Designing an antibody Fv against a helix-turn-helix protein from Alphaproteobacteria

Target sequence: MRNMPPERRARLDAMTDDEIERRALEDPDAQPMTDEELARAVAGRSVRLSRQRDGLSQPEFAARYALPLDTVVALEAGSLLPDPALEAYLGAIERDPQSVLRSLAESVR

Starting Fv, numbered sequentially along each chain: VH: QVQLVQSGAEVKKPGASVKVSCKASGYNFIYFPMHWVRQAPGQGLEWMGYIWIIKDMIEYNQKFKDRVTMTRDTSTSTVYMELSSLRSEDTAVYYCAREDLLEETIAYWGQGTLVTVSS VL: DVVMTQSPLSLPVTLGQPASISCRSSQSLLDDDGDNWLHWFQQRPGQSPRRLIYKASNRASGVPDRFSGSGSGTDFTLKISRVEAEDVGVYYCSQNNELPYTFGGGTKVEIK

Predicted structure:
């Protein structure tokens, strides 16, 4: 309150719900997504999270985990719905990347 | 239709903890990362982290890792941010903010919760 | 951490005149498919921030076309073609290319 005049506080409180609702009506992402749209979007965001945690570019991530670069790009763009095997593999990378990397290194030997 | 409604202002002593709530409505709650961003009086914005319920994942800004805990209650579509060992420097407005999945940017902000830490 | 530097810190403008705000990042925000992970937010006095521009140049829904973003890599600009009274507030750039996500220090736009 000390750093916020009463009229500023009152205006903020009065406008918050209305502004949130107005912005939702104007934003396509506020609309319900189909199950398929959600699955693609979640998969893409998950790939970006996985590579951000290690500071990897898309080519570096693709090379590290033996994925086609085009697949990584399509996933992050939300244009590829991963099949159950790819989804399971991506999940393994998210949960325990070192175990995946160890397995990949052993298959090369 | 996206609405983020936060709990009310709080006054705390140094060393205490605060838990701020953010109730979400108007969208499929568990699918979108929810961020926490704070703003000290007269200062800029500082990212604290996010929680992503469907993946059971949380990313903390390492600056706060030892003091911040993010949790959720899916039955009430509510996320929480708890900050412990409060200092006067933690006096700020704390915002929850929802990310858009495809644009992957913060798109909707709660009204903010003022937390004042004073002796 | 990626440092986001805004200039100017304060920008007094005359109504109806253009305004231009600069944001520079300490690392490139351009990814391999050509997206820049740089975003602009507006915070009017007493309000929460709102999204203006995402991925450097895309106007968010409901944002007037007098707002535009440009730039790539490390140098970005937000322009307001004709400043209106409602444009008073603080403008922040942000990046979510690398963790932790970071914001610029803000540019206060005010009517002189």
């Amino acid at each position: 309150m000390r750093n916020m005049p009463p009229e500023r506080r009152a205006r903020l409180d009065a406008m918050t719900d209305d502004e949130i609702e107005r912005r939702a009506l104007e934003d396509p992402d506020a609309q319900p997504m189909t199950d398929e749209e959600l699955a693609r979007a979640v998969a893409g965001r998950s790939v970006r999270l996985s590579r951000q945690r290690d500071g990897l570019s898309q080519p570096e991530f693709a090379a590290r985990y033996a994925l086609p670069l085009d697949t990584v790009v399509a996933l992050e763009a939300g244009s590829l719905l991963p099949d159950p095997a790819l989804e399971a593999y991506l999940g393994a990378i998210e949960r325990d990347p070192q175990s995946v990397l160890r397995s990949l290194a052993e298959s090369v030997r | 239709q996206v609405q983020l409604v936060q709990s009310g202002a709080e006054v705390k002593k140094p060393g205490a903890s605060v838990k701020v709530s953010c109730k979400a409505s108007g969208y499929n709650f568990i699918y979108f990362p929810m961020h926490w961003v704070r703003q000290a009086p007269g200062q800029g914005l500082e990212w604290m982290g996010y929680i992503w319920i469907i993946k059971d994942m949380i990313e903390y800004n390492q600056k706060f890792k030892d003091r911040v805990t993010m949790t959720r209650d899916t039955s009430t579509s509510t996320v929480y941010m708890e900050l412990s060992s409060l200092r006067s420097e933690d006096t700020a407005v704390y915002y929850c903010a929802r990310e858009d999945l495809l644009e992957e940017t913060i798109a909707y902000w709660g009204q903010g919760t003022l937390v004042t830490v004073s002796s | 951490d990626v440092v986001m530097t805004q200039s100017p810190l304060s920008l007094p403008v005359t109504l109806g005149q253009p305004a231009s705000i600069s944001c520079r990042s300490s690392q490139s925000l351009l990814d391999d498919d050509g997206d820049n992970w740089l975003h602009w937010f507006q915070q009017r006095p007493g309000q929460s921030p709102r999204r203006l521009i995402y991925k450097a140049s895309n106007r968010a829904s409901g944002v007037p076309d007098r707002f535009s973003g440009s730039g790539s890599g490390t140098d970005f600009t937000l322009k307001i073609s004709r400043v209106e009274a409602e444009d008073v507030g603080v403008y922040y750039c942000s990046q979510n290319n690398e963790l932790p996500y970071t914001f610029g220090g803000g540019t206060k736009v005010e009517i002189k």

All structures and binding changes here are computer predictions, not laboratory measurements.

What does heavy-chain Y108N do in CDR-H3? The modelled interface improves, and this variant becomes the baseline. The tyrosine hydrogen-bonds to target D27, whereas asparagine has no lasting partner. The pose shifts: heavy-chain L102 moves from target A41 to M33, and heavy-chain E104 loses its salt bridge to target R45. These contacts do not explain the gain.

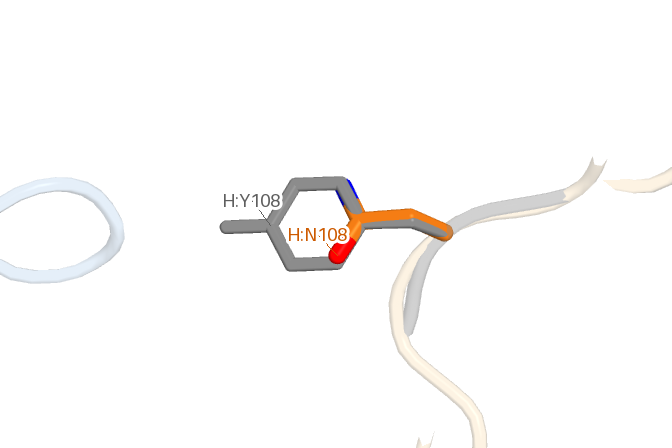
Heavy-chain Y108N, with the old binder overlaid on the new pose, the old side chain gray and the new orange; target residues, blue in close-ups, are too distant to appear. These views use one predicted model apiece and draw its polar contacts as dashes; the text goes by what most predictions agree on, which may be fewer bonds.

How does heavy-chain W52S fare in CDR-H2? Computed binding goes down, so tryptophan stays. Its broad ring lies against target V42, R45 and S46, and serine holds none of them as the pose shifts. This stretch of helix probably needs a large surface to cover it.

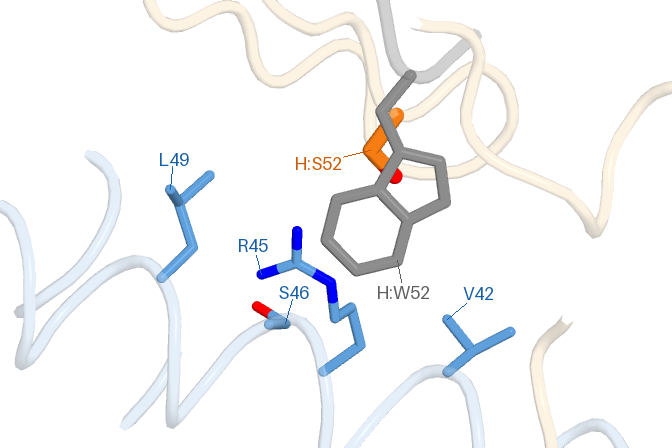
Heavy-chain W52S with target V42, R45, S46 and L49.

What about heavy-chain K55R, in the same loop? The predicted effect is positive, and arginine joins the baseline. Lysine touches target V42 and forms a salt bridge with E94. Arginine keeps both, lies against target S46 and adds a bridge to E87. Its longer reach and broad charged tip likely suit this acidic patch.

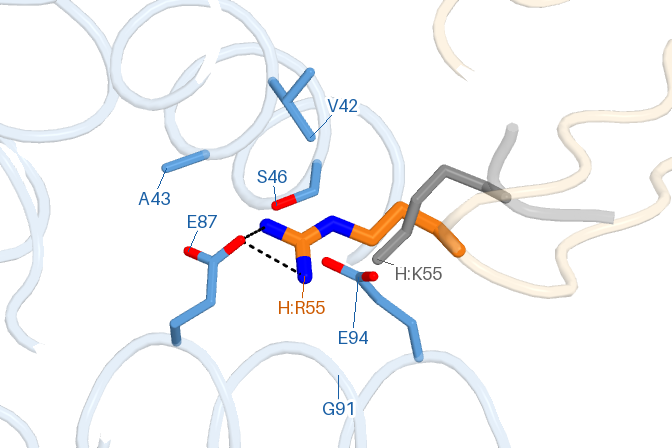
Heavy-chain K55R with target V42, S46, E87 and E94.

What follows from heavy-chain I54R/R55E/L101I? Computed binding is essentially level, and the baseline stands. Position 54, which only grazed target V42, takes over the salt bridge to E94, while the new glutamate pairs with target R95. In CDR-H3, isoleucine covers target A41, V42 and R45 as leucine did. In the shifted pose, the new charge pairs may simply compensate for the old.

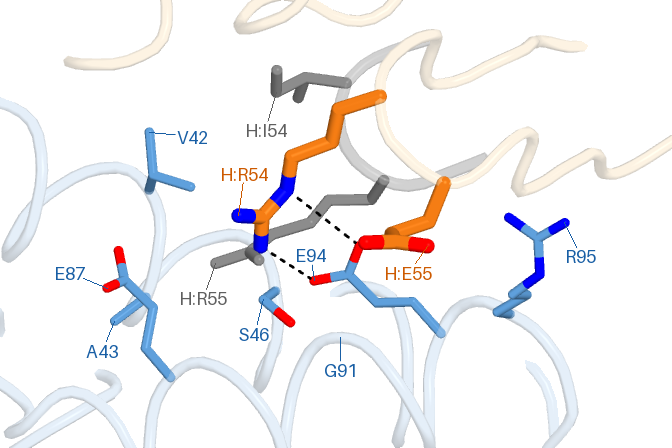
Heavy-chain I54R/R55E with target V42, E87, E94 and R95.

How does the model respond to light-chain L99K in CDR-L3? The interface deteriorates sharply, and leucine is kept. Leucine rests against target Q52, but lysine finds no stable contact. The pose moves, and heavy-chain Y50 and M57 lose target L49. A positive charge may be unwelcome beside this arginine-rich helix.

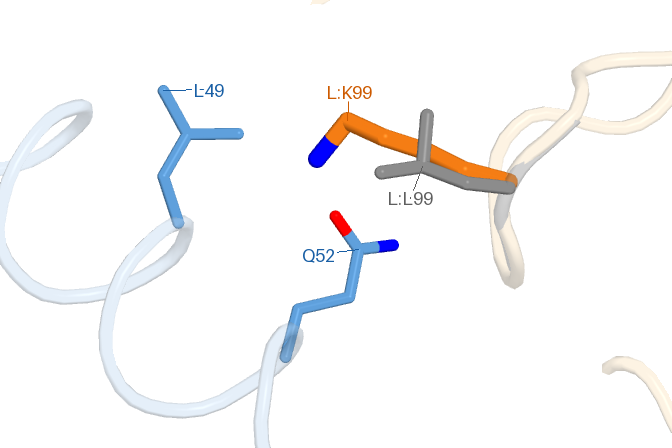
Light-chain L99K with target L49 and Q52, the old binder overlaid on the new pose.

And light-chain Y101S, further along that loop? The predicted effect is strongly negative, so the change is dropped. Tyrosine both hydrogen-bonds to target Q52 and presses against it, and serine does neither. Light-chain N97 also loses its hydrogen bond to target R48. A hydroxyl apparently needs the ring's reach and bulk here.

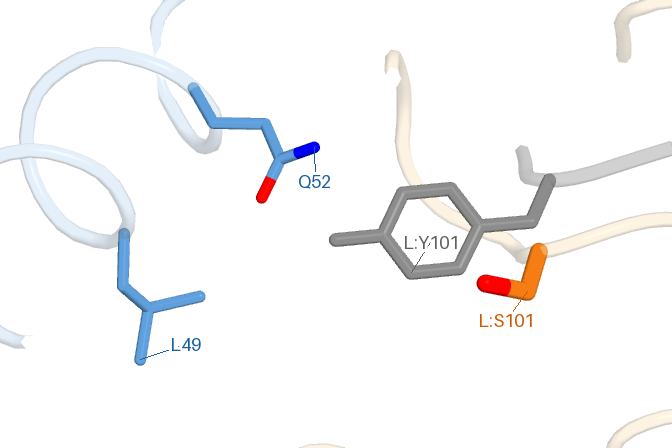
Light-chain Y101S with target L49 and Q52.

What comes of heavy-chain Y31I in CDR-H1? Computed binding falls, and tyrosine remains. Both side chains touch target L38, though the pose shifts and heavy-chain M57 leaves target E94. The flat ring may seat the loop better, but the contacts give no clear reason.

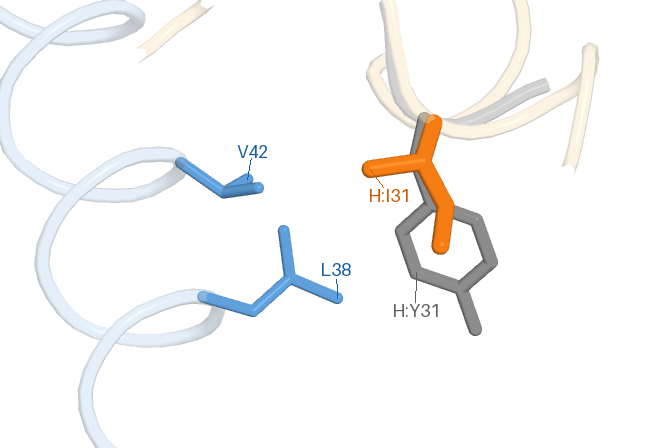
Heavy-chain Y31I with target L38 and V42, the old binder overlaid on the new pose.

What happens when heavy-chain L101N accompanies light-chain W37P/N97P? The modelled interface deteriorates severely, with no reliable pose, and the variant is discarded. In the baseline, the leucine covers target A41, V42 and R45, the framework tryptophan lies against target R48, and the CDR-L3 asparagine hydrogen-bonds to target R48 and Q52. Lost nonpolar surface or proline-distorted backbone could be responsible, but no change can be singled out.

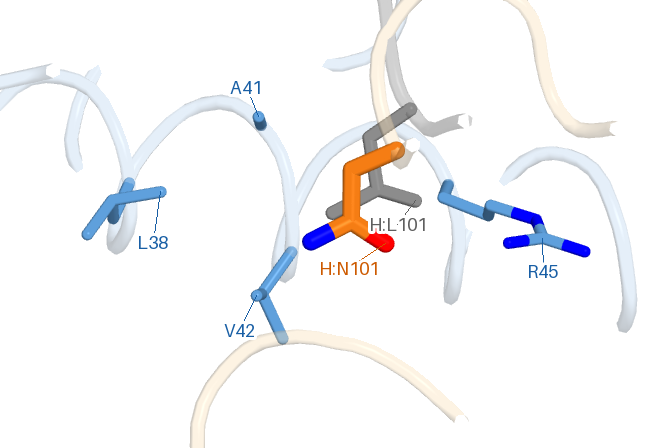
Heavy-chain L101N with target L38, A41, V42 and R45.

Where does light-chain Y101R lead? Computed binding drops steeply, with no dependable pose, so tyrosine stays. Arginine has the length that serine lacks, but would bring positive charge near target R45. Together, the two replacements suggest that a neutral aromatic ring suits the site by target Q52.

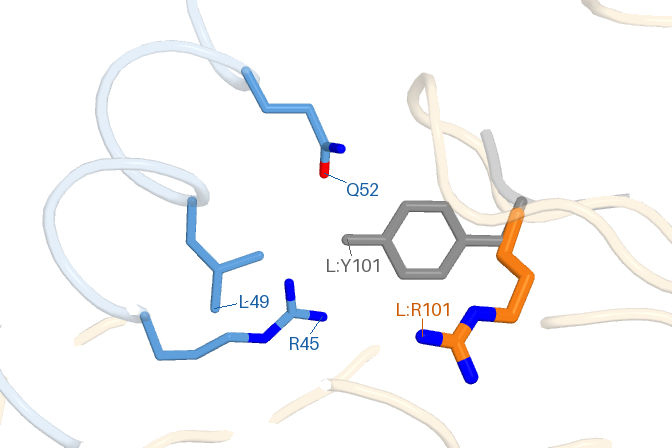
Light-chain Y101R with target R45, L49 and Q52, the variant overlaid on the baseline pose.

What is the effect of heavy-chain L102S with light-chain D33I/D35Y? The modelled interface improves, and all three changes enter the baseline. Serine trades a glancing contact with target M33 for a hydrogen bond to the backbone of target M1. In CDR-L1, isoleucine lies against target Q58, replacing an aspartate that hydrogen-bonded there but sat near the like-charged target E76. Tyrosine reaches target P5, where aspartate had no partner. As the pose shifts, CDR-H1 gains contact with target M33 and L38, while CDR-H2 loses target L49. Less repulsion and a hold on the target's N-terminus may both help, though the credit cannot be divided.

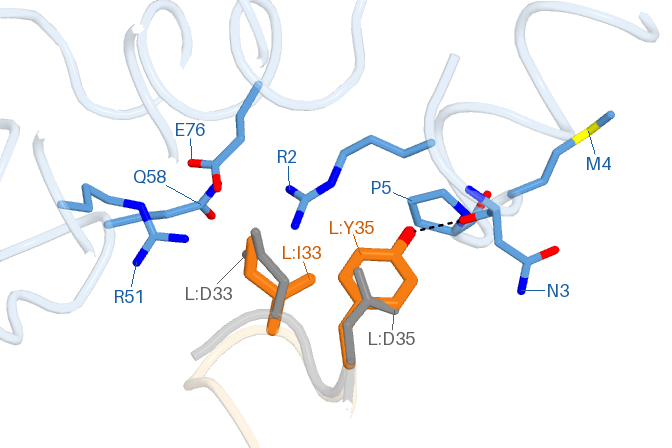
Light-chain D33I/D35Y with target P5, Q58 and E76, the old binder overlaid on the new pose.

How does heavy-chain E104Y/N108Y with light-chain E98H compare? The predicted effect is heavily negative, and none is adopted. In CDR-H3, position 104 exchanges its salt bridge to target R48 for contacts with target G44 and R45, and Y108 regains target D27. Light-chain position 98 has no persistent contact either way. The pose shifts, and heavy-chain F32 loses target M33 and L38. The missing charge pair is a plausible cause, but is not isolated.

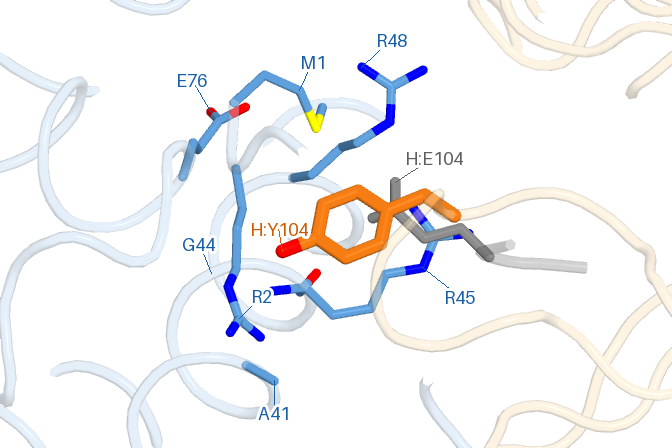
Heavy-chain E104Y with target G44, R45 and R48.

What if heavy-chain R55K and light-chain I33D/Y35D restore the starting residues? Computed binding goes down, leaving the baseline in place. Lysine keeps target V42 and E94 but lacks arginine's hydrogen bond to S46. Light-chain position 33 slips from target Q58 to V73, and position 35 releases target P5. This fits the earlier gains without separating their causes.

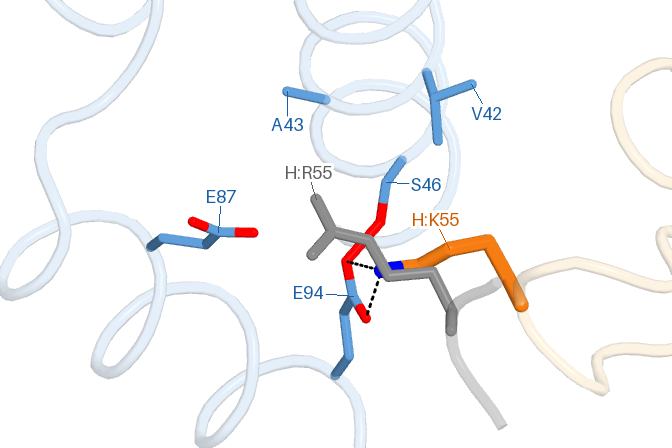
Heavy-chain R55K with target V42, S46 and E94.

What does light-chain L99F bring? The modelled interface deteriorates, so leucine is retained. Leucine has no steady contact in this baseline, while phenylalanine reaches target L49 and R53 in a shifted pose. Added contact is therefore no guarantee of a predicted gain. Given the lysine result, a modest nonpolar side chain seems to fit best.

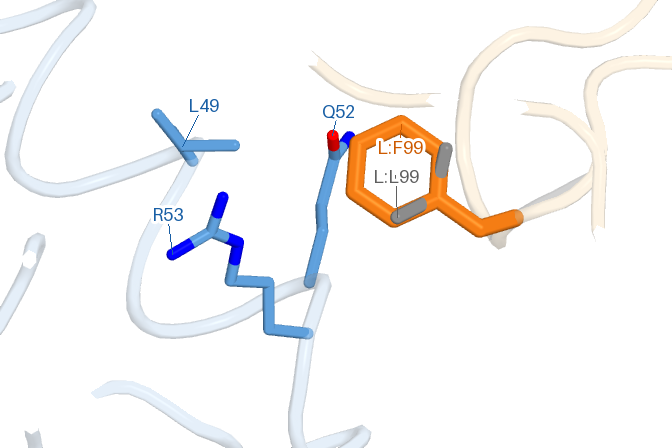
Light-chain L99F with target L49, Q52 and R53, the old binder overlaid on the new pose.

How about heavy-chain E99Y in CDR-H3? Computed binding falls a long way, no trustworthy pose emerges, and glutamate stays. It forms salt bridges with target R45 and R48, which a bulky neutral ring cannot replace. Pairing these arginines probably anchors the interface.

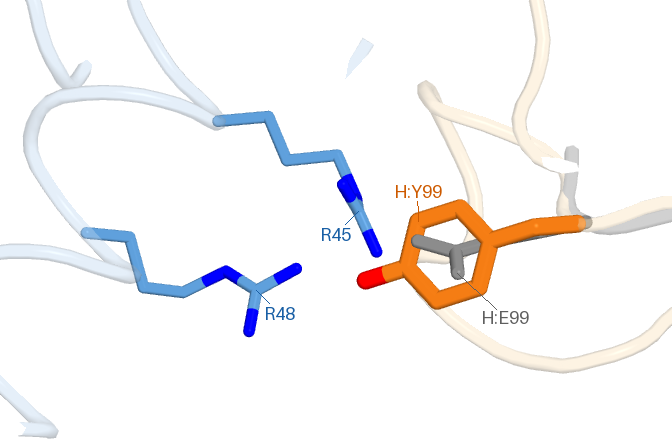
Heavy-chain E99Y with target R45 and R48, the variant overlaid on the baseline pose.

What results from heavy-chain Y50A in CDR-H2? The predicted effect is about neutral, and the baseline is unchanged. Tyrosine only brushes target R45 and L49, so alanine, with no steady contact, may give up little. The pose is different, however, which makes it uncertain that the ring is dispensable.

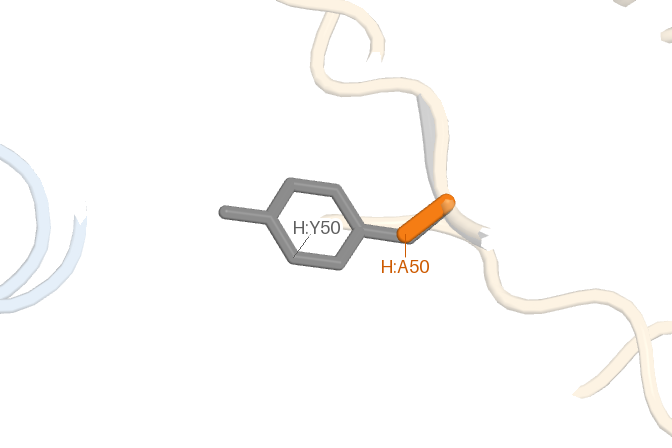
Heavy-chain Y50A, with the old binder overlaid on the new pose and no target residue near enough to show.

The best design carries heavy-chain K55R/L102S/Y108N and light-chain D33I/D35Y, and its confidently modelled interface is far better than the starting one.

Its sequences: VH: QVQLVQSGAEVKKPGASVKVSCKASGYNFIYFPMHWVRQAPGQGLEWMGYIWIIRDMIEYNQKFKDRVTMTRDTSTSTVYMELSSLRSEDTAVYYCAREDLSEETIANWGQGTLVTVSS VL: DVVMTQSPLSLPVTLGQPASISCRSSQSLLDDIGYNWLHWFQQRPGQSPRRLIYKASNRASGVPDRFSGSGSGTDFTLKISRVEAEDVGVYYCSQNNELPYTFGGGTKVEIK

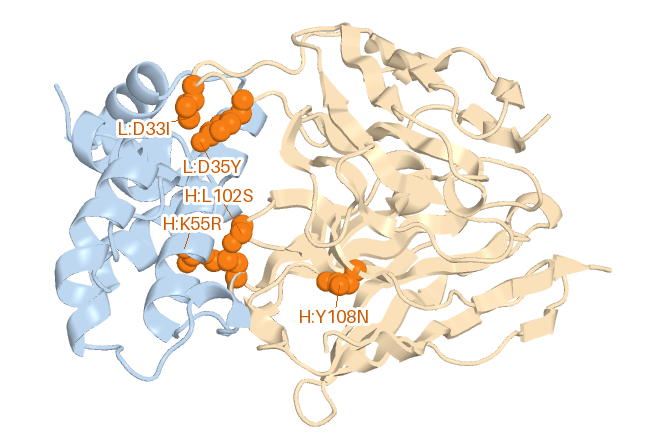
The whole complex, with the target pale blue, the binder pale orange and side chains that differ from the start as orange spheres.

For this target, the predictions favor acidic residues at heavy-chain 99, and probably 104, facing target R45 and R48. They favor tryptophan at heavy-chain 52 over the same helix, tyrosine at heavy-chain 31 by target L38, and arginine at heavy-chain 55 toward target E94. Leucine or isoleucine appears to suit heavy-chain 101, and asparagine is preferred to tyrosine at heavy-chain 108. As a group, heavy-chain S102 and light-chain I33 and Y35 are favored around the target's N-terminus and Q58.

Light-chain L99 and Y101 are worth keeping, although neither holds a steady contact in the best design's pose. The predictions argue against positive charge at those two positions, shrinking heavy-chain W52 or light-chain Y101, and trading salt bridges to the target's arginines for aromatic bulk.